The target was a DUF7793 domain-containing protein from Saprospira.

Target sequence: MHTAVIFCDKIVSFVVYKQKNMNPKDEQVDLTAGQVSYLADRRLFSIVVAPTKISAVEAAEFKTTIRAMAKAQEQPIYALFDIRKIKGFSKDGRDYFAHDPKPMGRSAAILVGLGISRIVANFMLGMNKPPYPIKAFSNREKALDWLESQREKIDPDYS

Starting minibinder sequence: SSEEFEKWVKVADALEEGKKDEAISYVDPEERDDFRELVKAAEKNPGLSFFTKIIGVILFVIYNL

Structure prediction before any mutation:
């Protein structure tokens, strides 16, 4: 009566191909200084900054959160920053930003309020010479539309 | 660039301290006259703190993405 004992010792090599995420999910994370949302229907980040003065620690919370969510969604970073209520930045916060200039973002829109001139903000952006397209808006829908148009130009495979 | 970011930090720091002439001196020469006119216009409305806020927002956005 038999037996051949067969060792099933084959290692099956599984080649995992990364694919674009075709089912992004709405997500929202509350932070000390605001909120980060992923708008799945538009494939955009929406960042709302609380009415506070932002330090380096709080800015790092935003960065870590945005990048972790982008990795989980498998999406490039296109973001709306709603800064209409921001009170400003501490000096150590500004100094900290200058020492980590390795952005992963593709484009950003800044939503400004009635007390901030959109024209002045855009003039300052021209002088600042950011490493990717950044534009100021007073209308949220126009900002989101503009971000989608930027994605069509920069990352057409994700449009 | 790192140099560009450090320059704009210096501009923002000087404006926050009320040191307008120092802030203008950090701006590239070809842009100084335009920046000086913005500072002059902003002193009454919305104020110099607006400029430090906007510079900070731009740096914050770049840093976080």
């Amino acid at each position: 009566m038999h037996t051949a004992v067969i060792f099933c010792d084959k290692i099956v090599s599984f080649v995992v191909y990364k694919q674009k995420n075709m089912n992004p999910k709405d997500e929202q994370v509350d932070l000390t200084a605001g909120q980060v949302s992923y708008l799945a229907d538009r494939r955009l980040f929406s960042i709302v900054v609380a009415p506070t003065k932002i330090s380096a620690v709080e800015a790092a919370e935003f960065k870590t959160t945005i990048r972790a969510m982008a990795k989980a969604q498998e999406q490039p970073i296109y973001a709306l920053f709603d800064i209409r209520k921001i009170k400003g930045f501490s000096k150590d916060g500004r100094d900290y930003f200058a020492h980590d200039p390795k952005p992963m973002g593709r484009s950003a829109a800044i939503l400004v309020g009635l007390g901030i001139s959109r024209i002045v903000a855009n003039f300052m952006l021209g002088m600042n010479k950011p490493p990717y397209p950044i534009k100021a808006f007073s209308n949220r829908e126009k900002a989101l539309d503009w971000l989608e148009s930027q994605r069509e130009k920069i990352d057409p495979d994700y449009s | 660039s790192s140099e560009e970011f450090e320059k704009w930090v210096k501009v923002a720091d000087a404006l926050e301290e009320g040191k307008k002439d120092e802030a203008i001196s950090y701006v590239d020469p070809e842009e100084r006259d335009d920046f000086r006119e913005l500072v002059k216009a902003a002193e009454k409305n919305p104020g110099l703190s607006f400029f430090t806020k906007i510079i900070g927002v731009i740096l914050f956005v770049i840093y976080n993405l």

All structures and effects on binding described here were computed, not measured.

The first variant carried Asn64Trp, near the end of the binder's fourth helix. The asparagine had rested against target Lys63 and Phe81 and hydrogen-bonded to the Lys63 backbone. With this mutation made, binding was predicted to be comparable, and the starting design remained the running best. The tryptophan kept only the packing against Lys63, and neighbouring binder Leu65 lost target Ala79, Gly105 and Tyr132. The much larger side chain apparently found no additional surface to use.

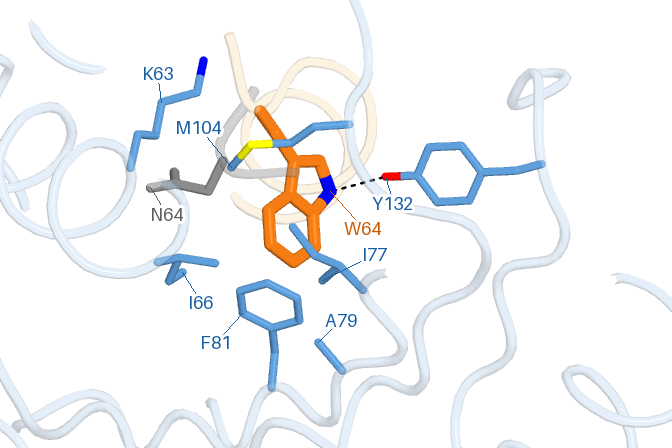
Asn64Trp beside target Lys63 and Phe81, with the old side chain in gray, the new one in orange and target residues in blue. Only one of the repeated predictions is pictured each time, with dashes for its possible hydrogen bonds; the discussion ignores those that don't recur across predictions.

The next variant combined Tyr63Asn and Asn64Val. Binder Tyr63, next to the asparagine just described, had lain against target Lys63, Tyr96 and Phe97, with a hydrogen bond to Tyr96. The predicted outcome was a more stable complex, and the variant became the running best. Asn63 stayed against Tyr96 and Phe97 and hydrogen-bonded to the Phe97 backbone, while Val64 added target Ala59 and Phe62 to Lys63 and Phe81. A compact hydrophobic residue plausibly suited that largely nonpolar patch, although the gain could not be assigned to either mutation alone.

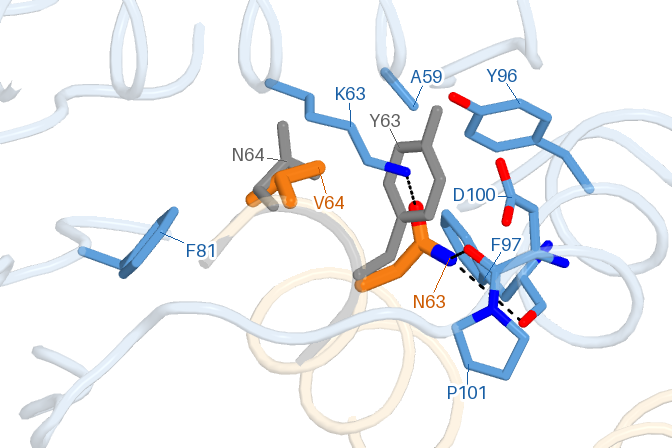
Tyr63Asn and Asn64Val among target Ala59, Lys63, Phe81, Tyr96 and Phe97.

Leu59Phe and Ile62Val were made together in the same helix, where Leu59 had touched target Phe97, and Ile62 target Pro130, Pro131 and Ile134. Under these mutations, modelled binding was worse, and both were set aside. Phe59 still met only Phe97, whereas Val62 retained just Pro131. Shortening residue 62 may have cost packing that the larger ring at 59 did nothing to replace.

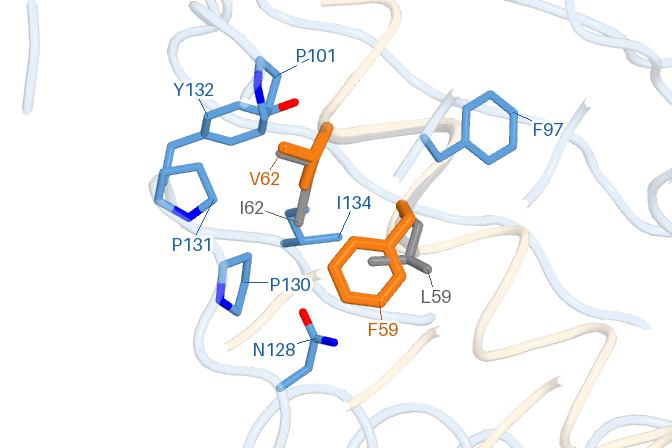
Leu59Phe and Ile62Val with target Phe97, Pro130, Pro131 and Ile134.

Another variant paired Ile54Lys with Leu65Phe. Binder Ile54 had sat against target Ala121, and the terminal Leu65 among target Ile66, Ile77, Ala79, Phe81 and Tyr132. When introduced into the running best, the pair greatly impaired predicted binding and was not kept. Lys54 merely grazed target Ser117 and Val120. Phe65 reached target Gly105 through Ala108 but gave up Ile66 and a backbone hydrogen bond to Arg67. Placing a charge on a nonpolar face was a likely cost, though the bulkier terminal residue could also have contributed.

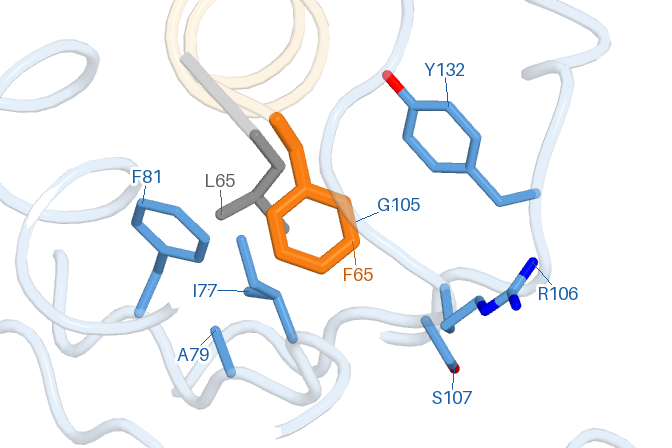
Leu65Phe among target Ile77, Ala79, Phe81, Gly105 and Tyr132.

Phe60Ile replaced a ring in the fourth helix that had contacted target Ala59, Phe62, Phe81, Phe89 and Phe97. The mutation rendered the binder neither more nor less potent in the predictions, so Phe60 stayed. Isoleucine reached only Phe89 and Phe97, while binder Ile54 gained target Met124. The contacts did not readily explain why losing so much of an aromatic cluster was tolerated.

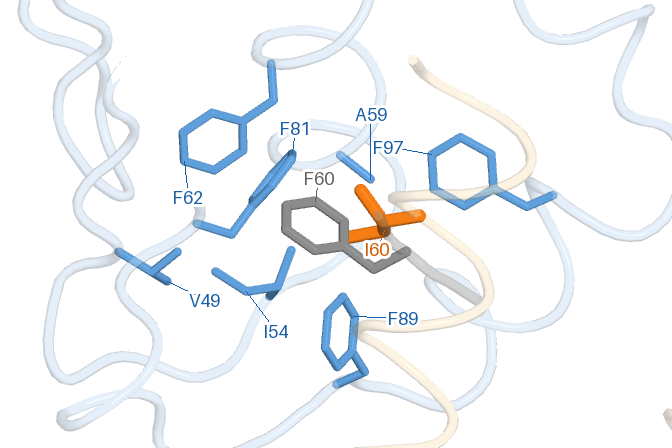
Phe60Ile facing target Ala59, Phe62, Phe81, Phe89 and Phe97.

In the first helix, Phe5Ala removed a ring that had leaned on target Ala98 and Pro101. With this change made, binding was expected to be better, and Ala5 joined the running best. Alanine touched only Ala98, but salt bridges appeared from binder Glu16 to target Arg94 and from binder Asp28 to target Lys129, and binder Asp34 met target Phe123. The smaller residue may have let the binder settle more comfortably elsewhere.

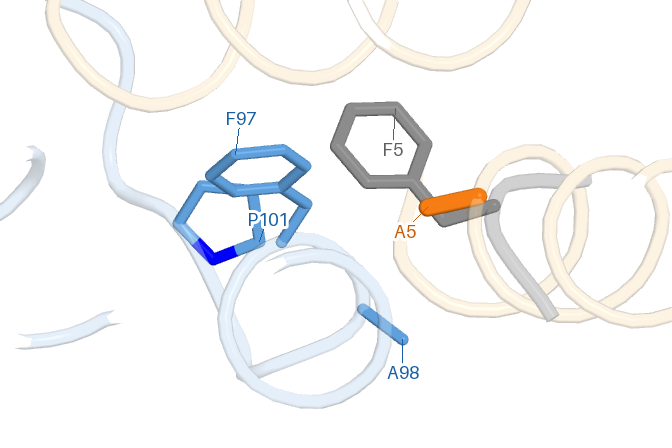
Phe5Ala near target Phe97, Ala98 and Pro101.

Val61Ile and Val64Phe enlarged two residues of the fourth helix. Val61 had touched target Phe81 and Ile110, its backbone hydrogen-bonded to Tyr132, and Val64 had touched target Ala59, Phe62, Lys63 and Phe81. The computed outcome was a complex of about the same stability, and the valines were retained. Ile61 gained target Ile134 but lost the hydrogen bond, and Phe64 exchanged Ala59 and Phe62 for Ile66. The added bulk seemed to redistribute the packing without improving it.

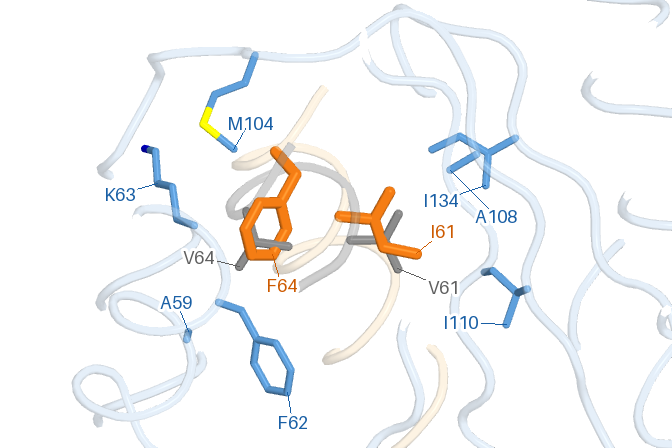
Val61Ile and Val64Phe with target Ala59, Phe62, Lys63, Ile110 and Ile134.

Phe60Arg returned to the ring that now lay among target Ile54, Ala59, Phe62, Phe81, Phe89 and Phe97. Under this mutation, predicted binding was far worse, and the running best stood. Arginine kept Ala59, Phe89 and Phe97 but formed no salt bridge. Since isoleucine had been tolerated with less contact, the penalty probably came from stripping water from a charged group in a hydrophobic pocket.

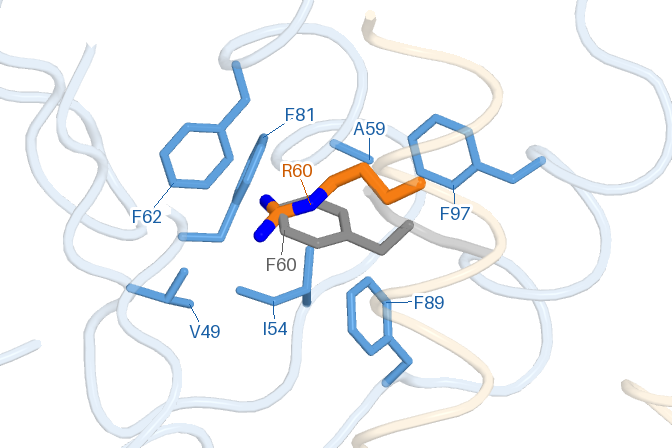
Phe60Arg among target Ile54, Ala59, Phe62, Phe81, Phe89 and Phe97.

Phe60Leu put an aliphatic side chain in place of the same ring, amid the same target phenylalanines. When introduced, it impaired modelled binding and was not carried forward. Leucine held target Ala59, Phe89 and Phe97 and lost Ile54, Phe62 and Phe81. Incomplete filling could not be the whole reason, because isoleucine had also lost contacts without penalty, albeit in an earlier running best. The difference between the isomers remained unexplained.

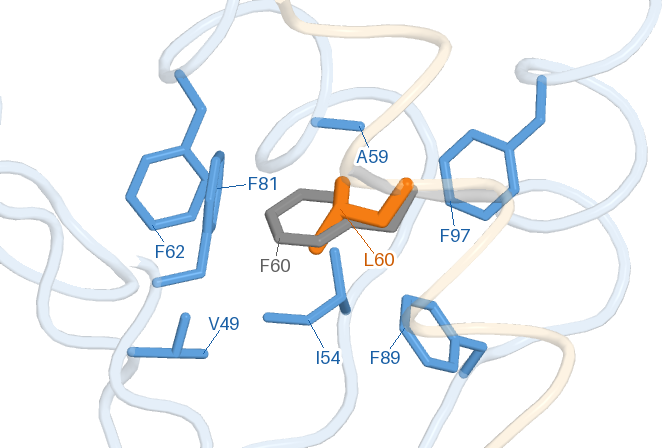
Phe60Leu with target Ile54, Ala59, Phe62, Phe81, Phe89 and Phe97.

Glu16Asp, in the first helix, was combined with Asn63Tyr. Glu16 had formed a salt bridge with target Arg94, and Asn63 had touched target Tyr96 and Phe97 while hydrogen-bonding to target Lys63. The pair left the binder's predicted potency about the same and was not adopted. Asp16 preserved the bridge, and Tyr63 regained its hydrogen bond to Tyr96 and packed against target Ala59 and Lys63. This hinted that Val64 had mattered more in the earlier double mutation, though the change at 16 prevented a clean comparison.

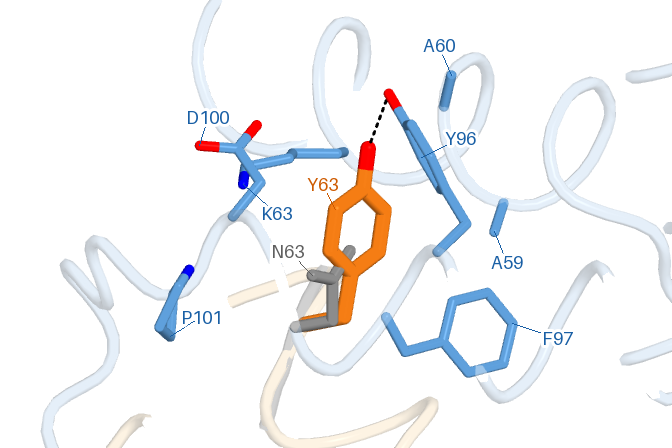
Asn63Tyr beside target Ala59, Lys63, Tyr96 and Phe97.

Phe35Met altered a residue of the third helix that had rested on target Met124 and Met127. With methionine in place, binding was expected to be comparable, and Phe35 stayed. Both contacts persisted, suggesting that a flexible hydrophobic chain could serve here as well as a ring.

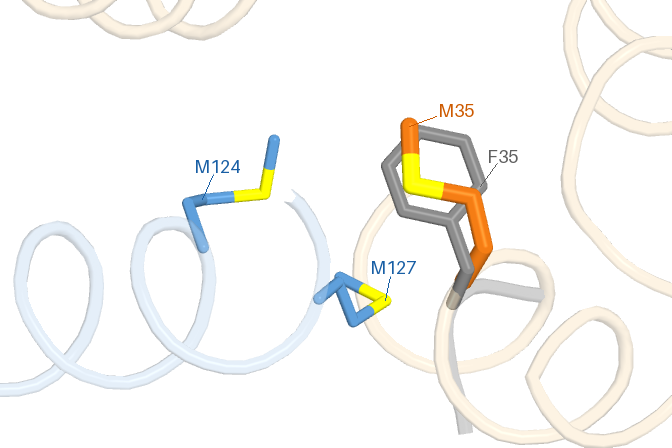
Phe35Met against target Met124 and Met127.

Phe51Leu changed a residue of the fourth helix that had only brushed target Val120. The predicted outcome was a stabilized complex, and the variant became the running best. Leucine made the same marginal contact, so the interface offered no clear explanation for the gain.

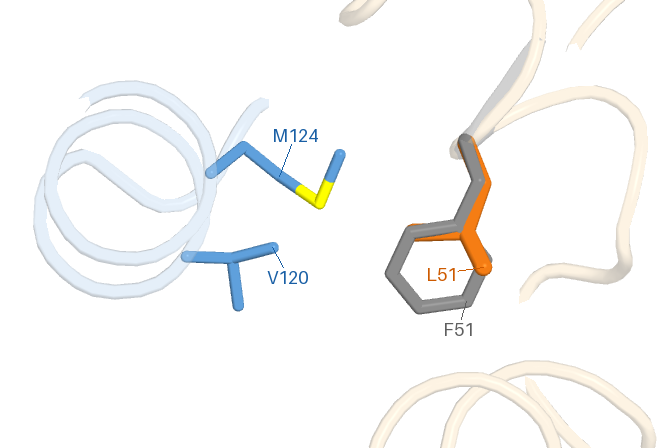
Phe51Leu near target Val120 and Met124.

One helical turn further on, Ile55Val shortened a side chain that had packed against target Met124. Under this mutation, computed binding was essentially unaffected, and Ile55 was retained. Valine scarcely reached Met124, a loss perhaps cushioned by the other binder residues around that methionine.

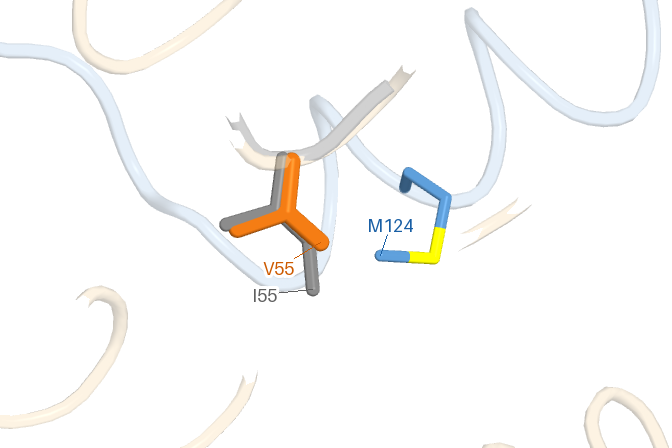
Ile55Val beside target Met124.

Thr52Ser removed a methyl group from a residue of the fourth helix in glancing contact with target Arg94. When introduced, it improved predicted binding and was carried into the running best. Serine had no persistent contact with the target. Binder Lys53 gained target Gly88, while the salt bridges of binder Glu16 and Asp28 disappeared. Any benefit was probably indirect, possibly a small adjustment in how the helix sat.

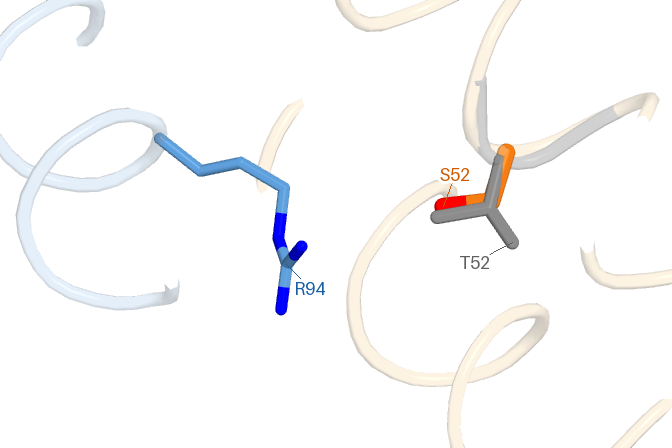
Thr52Ser near target Arg94.

Glu31Met replaced an acidic residue of the third helix that had touched target Met127 and paired with target Lys129. It rendered the binder neither stronger nor weaker in predicted affinity, and Glu31 stayed. Methionine kept the Met127 contact without the salt bridge, suggesting that this charge pair contributed little, as is common where water competes for the charges.

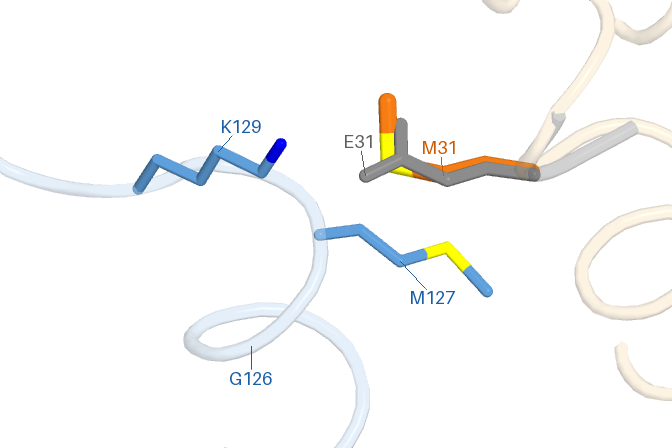
Glu31Met with target Gly126, Met127 and Lys129.

Trp8Leu exchanged a residue of the first helix that had spanned target Met124, Met127 and Asn128. With this mutation made, binding was predicted to be poorer, and the tryptophan was retained. Leucine touched only Asn128, with which binder Ile58 lost contact. The broad indole ring probably covered the two methionines in a way that leucine could not.

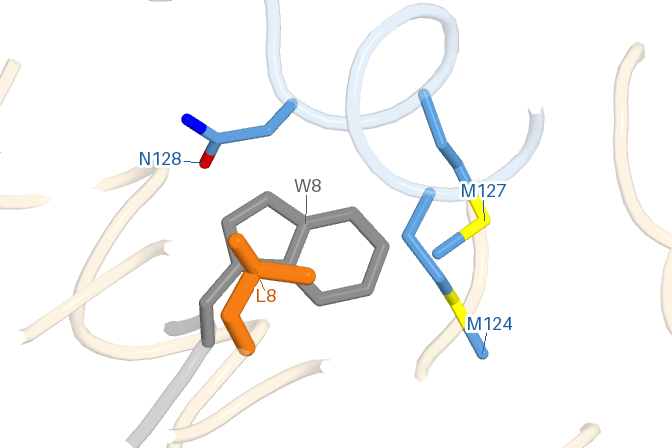
Trp8Leu facing target Met124, Met127 and Asn128.

The best design overall carried Phe5Ala, Phe51Leu, Thr52Ser, Tyr63Asn and Asn64Val. It was predicted to bind far better than the starting design, and its interface was modelled with confidence.

Final sequence: SSEEAEKWVKVADALEEGKKDEAISYVDPEERDDFRELVKAAEKNPGLSFLSKIIGVILFVINVL

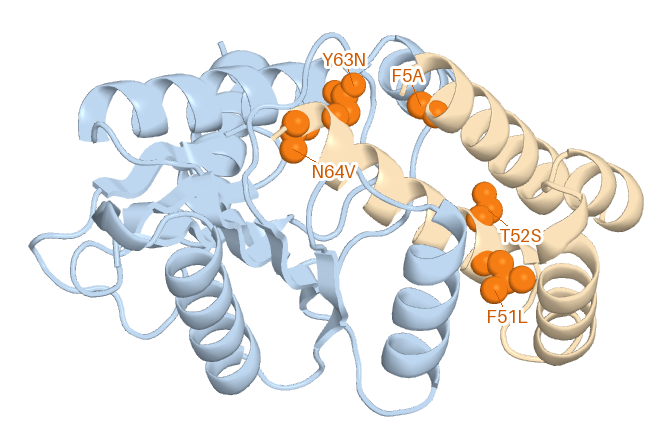
The whole final complex, with the target in pale blue, the binder in pale orange and the side chains that differ from the start as orange spheres.

Taken together, the predictions favored a binder whose fourth helix and terminus presented a continuous hydrophobic face. Phe60 occupied the target's phenylalanine cluster, Val64 sat beside it, Ile62 lay against target Pro130, Pro131 and Ile134, and Leu65 packed near target Ile77 and Phe81 while pairing its backbone with target Met104 and Gly105. A second patch, around target Met124 and Met127, favored a broad ring at binder position 8, supported by nonpolar residues at 35, 54, 55 and 58. At the margins, the smaller Ala5, Leu51 and Ser52 were preferred. Position 63 appeared to accept asparagine or tyrosine, and the salt bridge from position 31 was dispensable.

The predictions argued most strongly against a positive charge at binder position 60, and against lysine at 54 combined with phenylalanine at 65. They also disfavored leucine at 8 or 60 and the pairing of Phe59 with Val62, while extra bulk at 61 and 64 offered no expected advantage.